# How does a nanobody sit on a YwqK-family antitoxin?

## The starting interface

Q: What is the target, and what is the starting design?

A: The target is a YwqK-family antitoxin from Stenotrophomonas, possibly one domain of it. The binder is a nanobody of 126 residues. Structures and outcomes alike are computed, not measured: each variant is ranked by how favorable a prediction model finds its interface.

Target sequence: MKNSSLKVVENHFPSGKLESRGTQVDGQWIGIFQRWHESGALFGESEYIDGQLNGMIREWSEDGLLLLSAAVKDGEFHGPYKSWWDSGLLKEEGTFQAGKRIGRYTWYKVDGSVWRSSDIVRD

Starting binder sequence: QVQLVESGGGLVQAGGSLRLSCAASGRTFSIFAMGWFRQAPGKEREIVGAIGRISGVTYYADSVRGRVTISRDYAQNTVYLQMNSLKPEDTAVYYCAAPEEPKLKITIDPSEYDYWGQGTQVTVSS

Structure prediction before any mutation:
């Protein structure tokens, strides 16, 4: 028999438009938490397990361009990480492990050219 | 690349309230944690509180717990510090700050914050 309370939790901009929506079990986020620009376009999605970020975080511009796609585990970046300029060109790409960059990591200028590329080795 | 601008400081009587704002501009998608710090004359900069932009997790220093609230605007990279029941001891320059590196977890250590605003003065008269 299930004793947990499950509820959809929403917040709204002062305009009344939906700002965020997620599901809680006993006050803790589970599943996908969504956020919107006030225009109604999707701002972001974040995955939760037991109140902690686990899975993916994604964010979009008002025009629907993906600006961030990052893997998370236990509340930290862990796995593939990509971000983009508002133009749609890559801004950063690489990998995190336990909240820190590892391996090949590249930063790009706004024009799409490489600003820095490093092979990051942890102690 | 990231610029932080505090506003909302001023002179207030003891027992009064102020709301500070911190607006972030530039490469804001890499900022996932923000902190509020203060520095009184002759003292070291100290944490007031911090918030995770995505998680919404907050921290408050014991000296202000119960009297301050940090909140955020999800779609705009702005955080707020609501201060109530102000005391003369709260007189300080208040700074917002953010790490340069993408960090989802908050920290209270000022050395882990890379971007700092110029600060806004809060003066609480007795």
């Amino acid at each position: 028999m299930k004793n947990s309370s499950l509820k959809v939790v929403e917040n709204h901009f002062p305009s009344g438009k939906l700002e965020s929506r997620g599901t809680q079990v006993d006050g803790q986020w589970i599943g996908i938490f969504q956020r919107w620009h006030e225009s109604g376009a999707l701002f972001g999605e974040s995955e939760y397990i037991d109140g902690q970020l686990n899975g993916m975080i994604r964010e979009w511009s008002e025009d629907g361009l993906l600006l961030l796609s990052a893997a998370v585990k236990d509340g930290e970046f862990h796995g593939p990480y990509k971000s983009w300029w508002d133009s749609g060109l890559l801004k950063e790409e690489g990998t995190f492990q336990a909240g820190k960059r590892i391996g090949r990591y590249t930063w790009y200028k706004v024009d799409g050219s490489v600003w820095r590329s490093s092979d990051i080795v942890r102690d | 690349q990231v610029q932080l601008v505090e506003s909302g400081g001023g002179l207030v009587q003891a027992g009064g309230s102020l709301r500070l704002s911190c607006a972030a501009s530039g490469r804001t998608f890499s900022i996932f944690a923000m902190g509020w710090f203060r520095q009184a004359p002759g003292k070291e900069r100290e944490i007031v509180g911090a918030i995770g932009r995505i998680s919404g997790v907050t921290y408050y220093a014991d000296s202000v717990r119960g009297r301050v609230t940090i909140s955020r605007d999800y779609a705009q990279n702005t955080v707020y510090l609501q201060m109530n029941s102000l005391k003369p001891e709260d007189t300080a320059v208040y700074y917002c700050a953010a790490p340069e590196e993408p960090k989802l977890k908050i920290t209270i250590d000022p050395s882990e914050y890379d971007y700092w605003g110029q600060g806004t003065q809060v003066t609480v008269s007795s």

Q: How does the starting design sit?

A: All three CDRs touch the target. In CDR1, Phe32 lies against target Leu68 and Phe77. In CDR2, Ile54 meets target Leu53 and Ile57, while Arg53 pairs with target Glu59 but sits near the like-charged Arg35. In CDR3, Leu104 fills a mostly greasy patch around target Leu53, Ile57, Val72 and Phe77. Beside it, Pro102 meets Phe77 and Phe96, Lys105 pairs with Glu76, and Glu101 pairs with Arg101. This design is the first reference.

## CDR1 and the CDR3 tip

Q: Trial 1 makes F32W/P102G/L104R. The old Phe32, Pro102 and Leu104 all touch target Phe77, and Leu104 also reaches Leu53, Ile57, Val72, Gly75 and Glu76. Can the tip take a positive charge?

A: The variant ranks far lower, and the reference stays. The model finds no placement it trusts, so there are no new contacts to read. A likely reason is that arginine puts charge where leucine was buried among greasy side chains, though the three mutations are not separated.

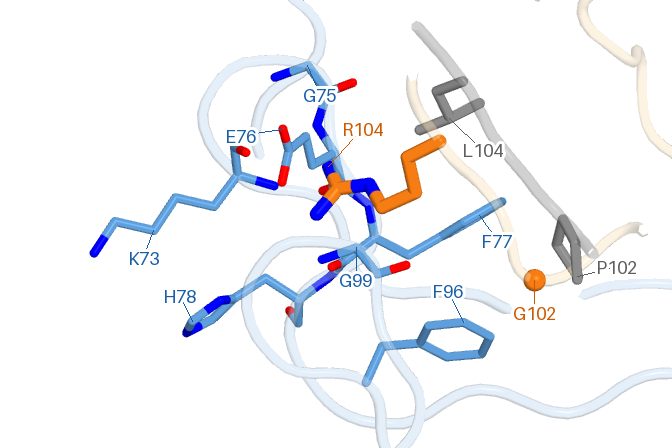
L104R and P102G laid onto the earlier design's pose, old side chains gray, new ones orange, and target residues including Glu76, Phe77 and Phe96 blue. Throughout, dashed lines are the polar contacts of just the one model drawn; a bond that most other predictions lack is treated as absent in the text.

Q: Trial 2 makes A33I/V57T/K103R. None of the three old residues has a steady contact with the target. Do mutations this far from the contacts matter?

A: This variant is a better predicted binder and becomes the reference, now with Ile33, Thr57 and Arg103. Only Thr57 gains anything, a marginal touch on target Trp29. The contacts do not explain the gain.

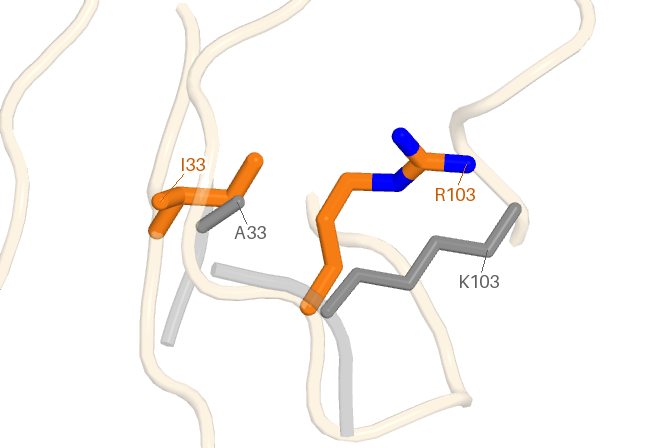
K103R and A33I, with no target residue close enough to be drawn.

## CDR2 and CDR3 around target Leu53

Q: Trial 3 makes I54S/L104S/K105G. Ile54 and Leu104 both pack against target Leu53 and Ile57, and Leu104 also covers Glu76 and Phe77. Lys105 pairs with Glu76 and bonds to the backbone of Asp74. What if all three side chains shrink?

A: Predicted affinity decreases sharply, and the reference is unchanged. No reliable pose emerges. Serine and glycine offer little greasy surface, which probably leaves this patch poorly covered.

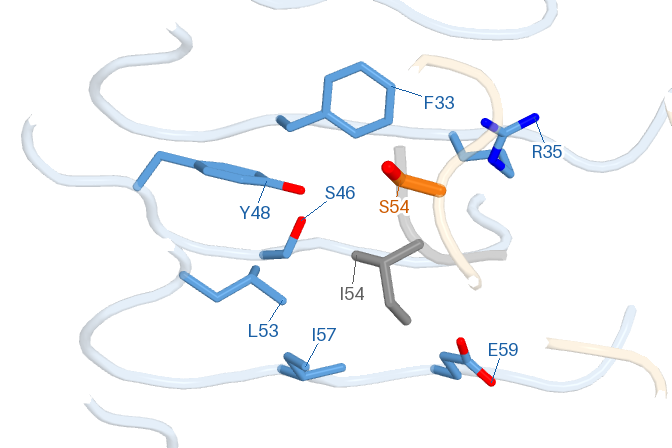
I54S laid onto the earlier design's pose, near target Leu53, Ile57 and Glu59.

Q: Trial 4 makes I54L/S55I/L104I. Ile54 and Leu104 hold the contacts just described, while Ser55 touches target Trp29 and Phe33 and hydrogen-bonds to Tyr48. Is one greasy side chain as good as another?

A: The variant ranks lower, so the reference holds. Leu54 keeps both of its partners. Ile55 packs on Trp29, Phe33 and Tyr48 but cannot make serine's side-chain hydrogen bond. Ile104 gains Gly75 and loses Ile57. The lost polar bond may contribute, but the mutations are not tested apart.

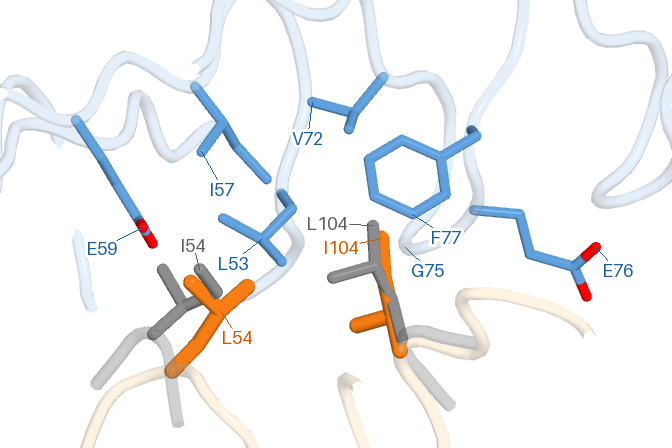
L104I and I54L, near target Leu53, Ile57 and Phe77.

Q: Trial 5 makes R53H/I54Y/L104F. Arg53 pairs with target Glu59, and Ile54 and Leu104 pack as before. Do rings suit this surface?

A: It is a much poorer predicted binder, and the reference stays. His53 gives up the salt bridge and rests on target Phe43. Tyr54 bonds to Glu59 but leaves Leu53, and Phe104 still packs broadly. Losing a charge pair is a plausible cost, yet the larger rings could also be to blame.

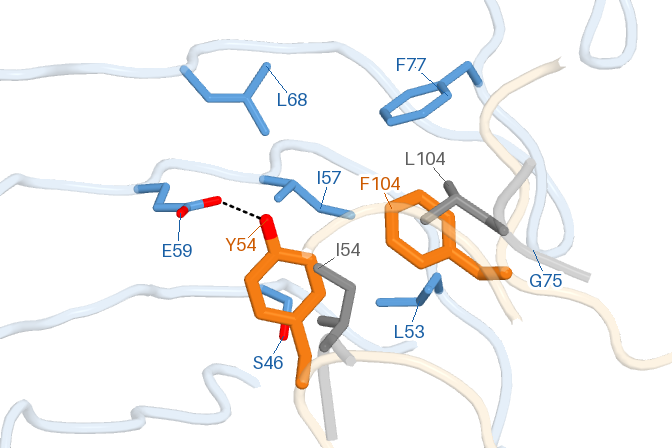
L104F and I54Y, near target Leu53, Ile57, Glu59 and Phe77.

## The CDR2 turn by target Trp29 and Tyr48

Q: Trial 6 makes one mutation, G56P. Gly56 has no steady contact with the target. What does a proline do here?

A: The predicted effect is positive, and G56P joins the reference. Pro56 packs on target Trp29, Phe33 and Tyr48. Nearby, Arg53 gains Phe43, and Ile54 gains Gly44 and Glu59 while leaving Leu53. Proline's nonpolar ring probably suits this aromatic pocket better than bare glycine.

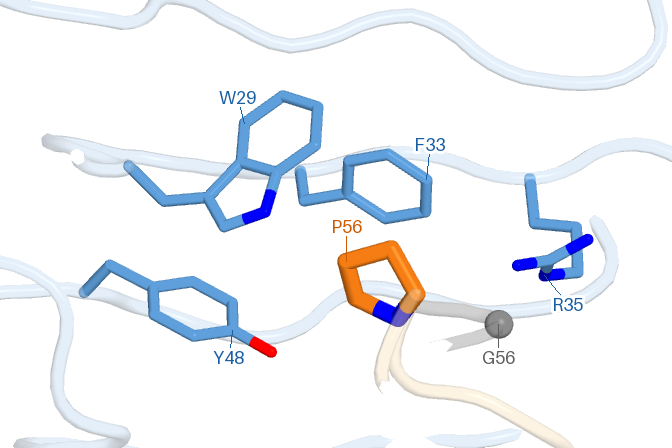
G56P, near target Trp29, Phe33, Arg35 and Tyr48.

Q: Trial 7 makes F32L/S55N/P56V. Phe32 touches target Leu68 and Phe77, the backbone of Ser55 bonds to Arg35, and Pro56 holds its three aromatic partners. Can smaller or more polar side chains stand in?

A: There is a large predicted loss, and the reference is kept. Leu32 drops Leu68, Val56 drops Tyr48, and Asn55 trades the Arg35 bond for packing on Leu53. Ile54 and Tyr74 also lose bonds to Arg35. Less aromatic and nonpolar contact fits the result, but no single mutation can be blamed.

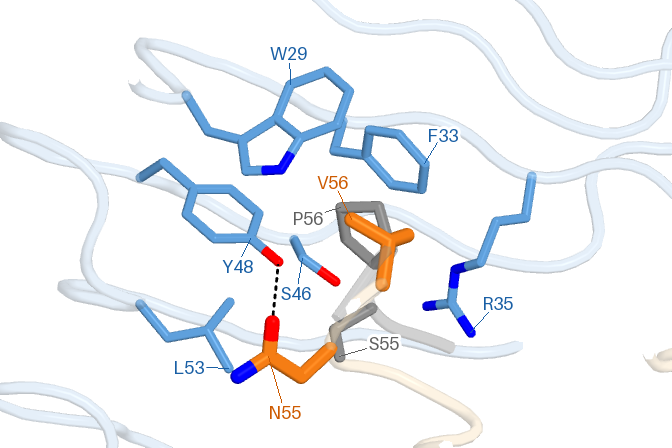
P56V and S55N, near target Trp29, Phe33, Tyr48 and Leu53.

## CDR1 by target Lys91, with CDR3

Q: Trial 8 makes F29K/F32W/L104N. Phe29 lies on target Lys91, Phe32 on Leu68 and Phe77, and Leu104 on Leu53, Val72, Glu76 and Phe77. Can new polar bonds repay lost packing?

A: The variant ranks lower, and the reference does not move. Lys29 pairs with target Asp86, and Trp32 adds Tyr81. Asn104 bonds to the backbone of Gly75 but keeps only Phe77 of its old packing. Polar asparagine is probably a poor match for that greasy patch.

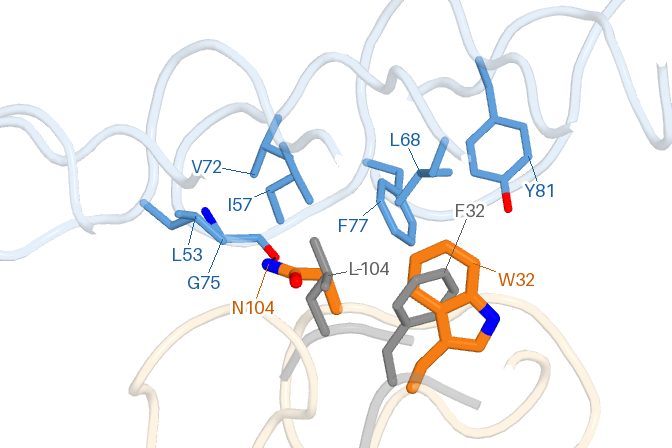
L104N and F32W, near target Leu53, Leu68, Phe77 and Tyr81.

## CDR2 over target Arg35 and Glu59

Q: Trial 9 makes I54L alone. Ile54 packs on target Gly44, Ile57 and Glu59, and its backbone bonds to Arg35. Does the shape of a greasy side chain matter?

A: Predicted affinity decreases, so isoleucine remains in the reference. Leu54 keeps Ile57 and Glu59 but loses Gly44 and the Arg35 bond. Around it, Arg53 leaves Phe43, Ser55 loses its own Arg35 bond, and Pro56 leaves Tyr48. Since both side chains are nonpolar, the difference is probably one of shape.

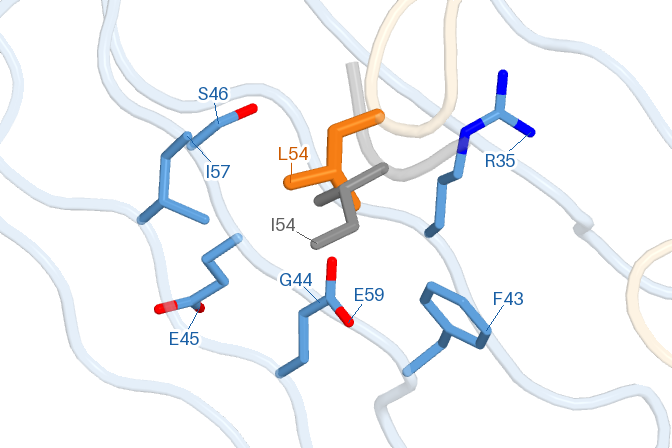
I54L, near target Arg35, Gly44, Ile57 and Glu59.

Q: Trial 10 makes T57V alone. Thr57 only grazes target Tyr48. Does its hydroxyl count?

A: The variant ranks about level with the reference, which stays as it is. Val57 makes no steady contact, in keeping with how little threonine was doing.

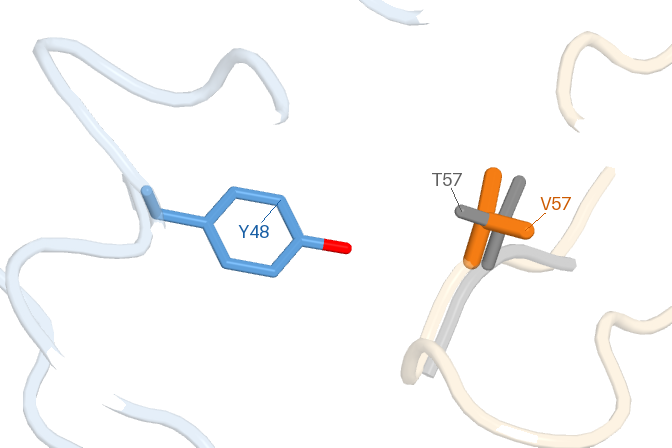
T57V, near target Tyr48.

## CDR2 and CDR3 side by side

Q: Trial 11 makes S55L/R103T/L104V. The backbone of Ser55 bonds to target Arg35, Arg103 grazes Phe77, and Leu104 packs on Leu53, Val72, Glu76 and Phe77. Does more grease in CDR2 offset less in CDR3?

A: It is a poorer predicted binder, and the reference stands. Leu55 keeps the Arg35 bond and adds Leu53 and Ile57. Val104 loses Val72, and Lys105 leaves Gly75. The shorter valine may fill its patch less well, though this is not isolated.

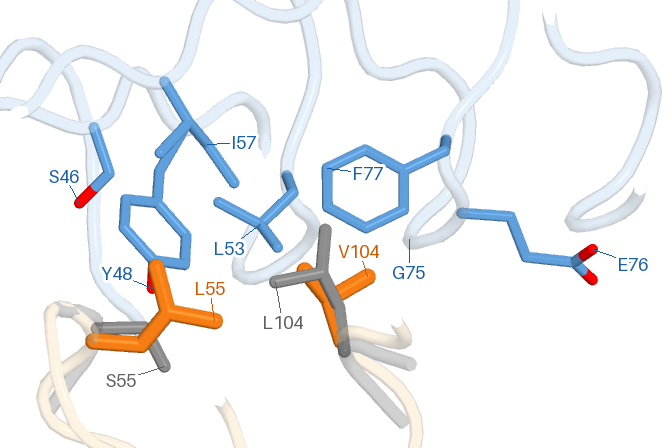
L104V and S55L, near target Leu53, Ile57, Glu76 and Phe77.

Q: Trial 12 makes S55P/R103N/K105L. Ser55 and Arg103 are as in trial 11, while Lys105 packs on target Gly75 and Glu76 and pairs with Glu76. What if position 55 becomes a proline?

A: The variant falls far below the reference, which is kept. The whole pose shifts: Pro55 only grazes Tyr48, Asn103 touches nothing steadily, and Leu105 barely reaches Gly75. The backbone bonds from positions 54 and 55 to Arg35 are gone. Proline has no backbone N-H to offer, which may play a part.

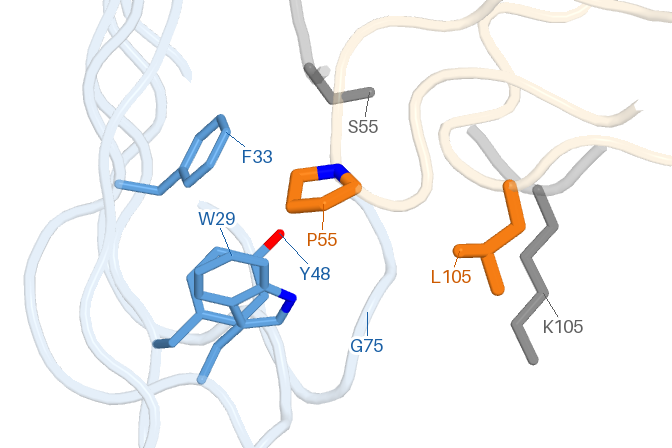
S55P and K105L, with the old binder laid onto the new pose, near target Trp29, Phe33, Tyr48 and Gly75.

Q: Trial 13 makes F29N/R103M/L104Y. Phe29 packs on target Lys91, Arg103 grazes Phe77, and Leu104 fills its usual patch. Can tyrosine take leucine's place?

A: The predicted effect is strongly negative, and the reference remains. Asn29 bonds to Lys91 and the backbone of Trp84, and Met103 still grazes Phe77. Tyr104 reaches Ile57 but loses Val72 and Glu76. Tyrosine's bulk and polar hydroxyl may fit this patch badly.

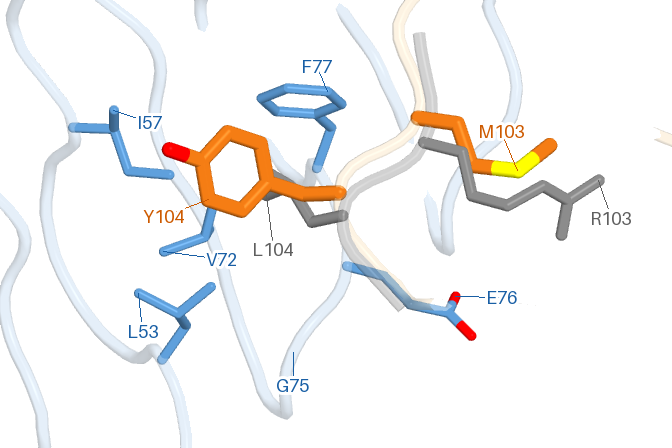
L104Y and R103M, near target Leu53, Ile57, Val72 and Phe77.

Q: Trial 14 makes F29S/S55T/K105L. Phe29 packs on target Lys91, the backbone of Ser55 bonds to Arg35, and Lys105 packs on Gly75 and pairs with Glu76. Is giving up that salt bridge affordable?

A: The variant ranks higher and becomes the reference, carrying all three mutations. Ser29 hydrogen-bonds to Lys91. Thr55 keeps the Arg35 bond and adds packing on Leu53. Leu105 still covers Gly75 and Glu76 without the charge pair. Threonine's extra methyl probably helps near Leu53, but the gain belongs to the set.

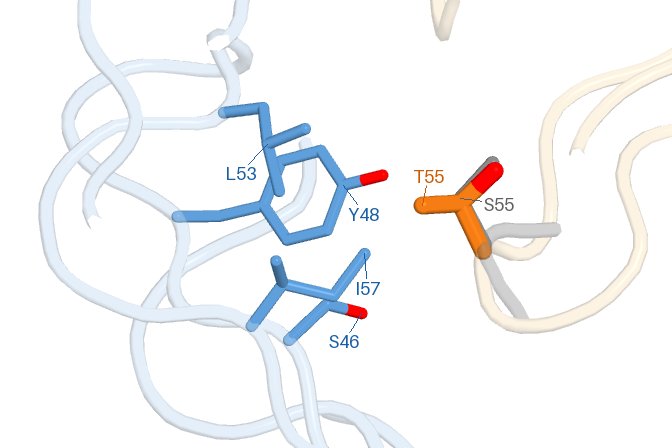
S55T, near target Ser46, Tyr48, Leu53 and Ile57.

## The CDR2 turn and CDR3 together

Q: Trial 15 makes P56V/E101Y/L104Y. Pro56 packs on target Trp29, Phe33 and Tyr48, Glu101 pairs with Arg101, and Leu104 packs on Leu53, Glu76 and Phe77. Can a large new contact at 101 make up for changes elsewhere?

A: A large predicted loss follows, and the reference stays. Val56 keeps its aromatic partners, and Tyr101 touches Lys91, Glu92, Trp107 and Trp115. Tyr104, however, only grazes Phe77 and Gly99. The lost greasy contact at 104 and the lost charge pair at 101 are both plausible causes.

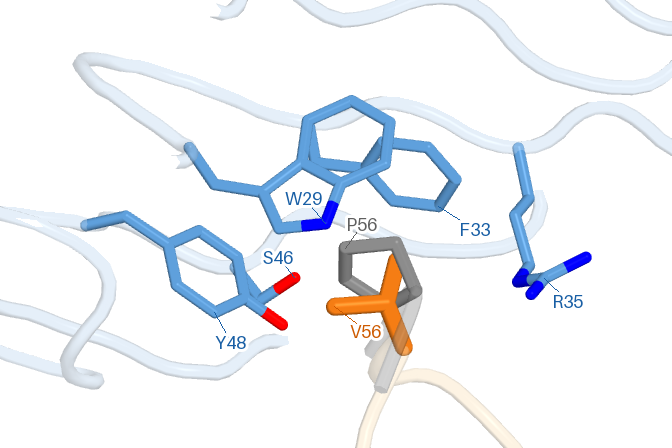
P56V, near target Trp29, Phe33, Arg35 and Tyr48.

Q: Trial 16 makes I54D/P56G/L104S. Ile54 packs on target Gly44, Ile57 and Glu59, and Pro56 and Leu104 are as in trial 15. Does a negative charge fit at 54?

A: The variant ranks far lower, leaving the reference alone. The model gives no dependable pose. Aspartate would bring negative charge near target Glu59, a likely repulsion, but two packing side chains vanish at the same time.

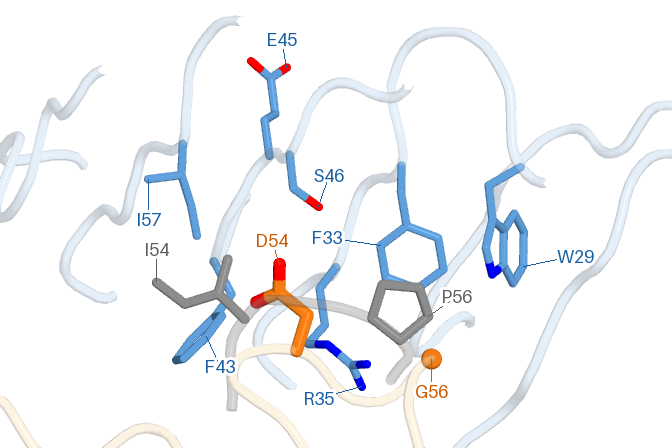
I54D and P56G laid onto the earlier design's pose, near target Trp29, Phe33, Arg35 and Ile57.

Q: Trial 17 makes P56S/E101Q/L104S. The three old residues hold the same contacts as in trial 15. Can small or neutral polar side chains replace them?

A: This is a far poorer predicted binder, and the reference is unchanged. Once more the pose cannot be trusted. Glutamine has no charge to pair with target Arg101, and serine covers little greasy surface, so either could contribute.

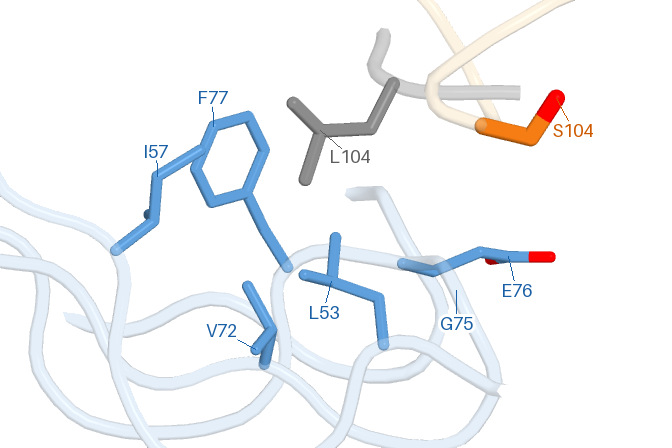
L104S laid onto the earlier design's pose, near target Leu53, Ile57, Glu76 and Phe77.

## What this target wants from a binder

Q: Which design is the overall best?

A: It is the variant from trial 14, which ranks far above the starting design. It carries F29S/A33I/S55T/G56P/V57T/K103R/K105L.

Final binder sequence: QVQLVESGGGLVQAGGSLRLSCAASGRTSSIFIMGWFRQAPGKEREIVGAIGRITPTTYYADSVRGRVTISRDYAQNTVYLQMNSLKPEDTAVYYCAAPEEPRLLITIDPSEYDYWGQGTQVTVSS

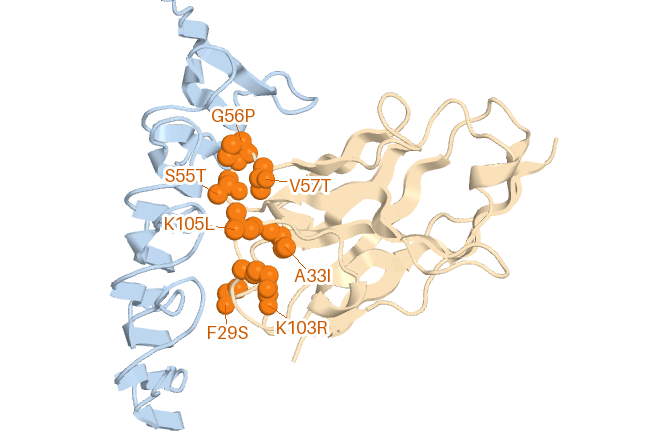
The whole final complex, target pale blue and binder pale orange, with the side chains that differ from the start as orange spheres.

Q: What do the predictions favor?

A: They favor a greasy CDR3 tip. Leucine at 104 faces target Leu53 and Phe77, and every variant that replaces it ranks lower, though always alongside other mutations. At 54, isoleucine is preferred: leucine alone ranks lower, and serine, tyrosine and aspartate appear only in losing sets. Proline at 56 is the clearest gain, set against target Trp29, Phe33 and Tyr48.

Position 55 seems to want a small side chain with a hydroxyl, serine or threonine. Phenylalanine at 32 and proline at 102 look worth keeping, as do the charge pairs of Arg53 with target Glu59 and Glu101 with target Arg101, but none of these is tested alone. Position 105 tolerates leucine in the best design, and 57 accepts threonine or valine equally.

What to avoid is charge or small polar side chains in the greasy patch, and trading its packing for new contacts at the edge.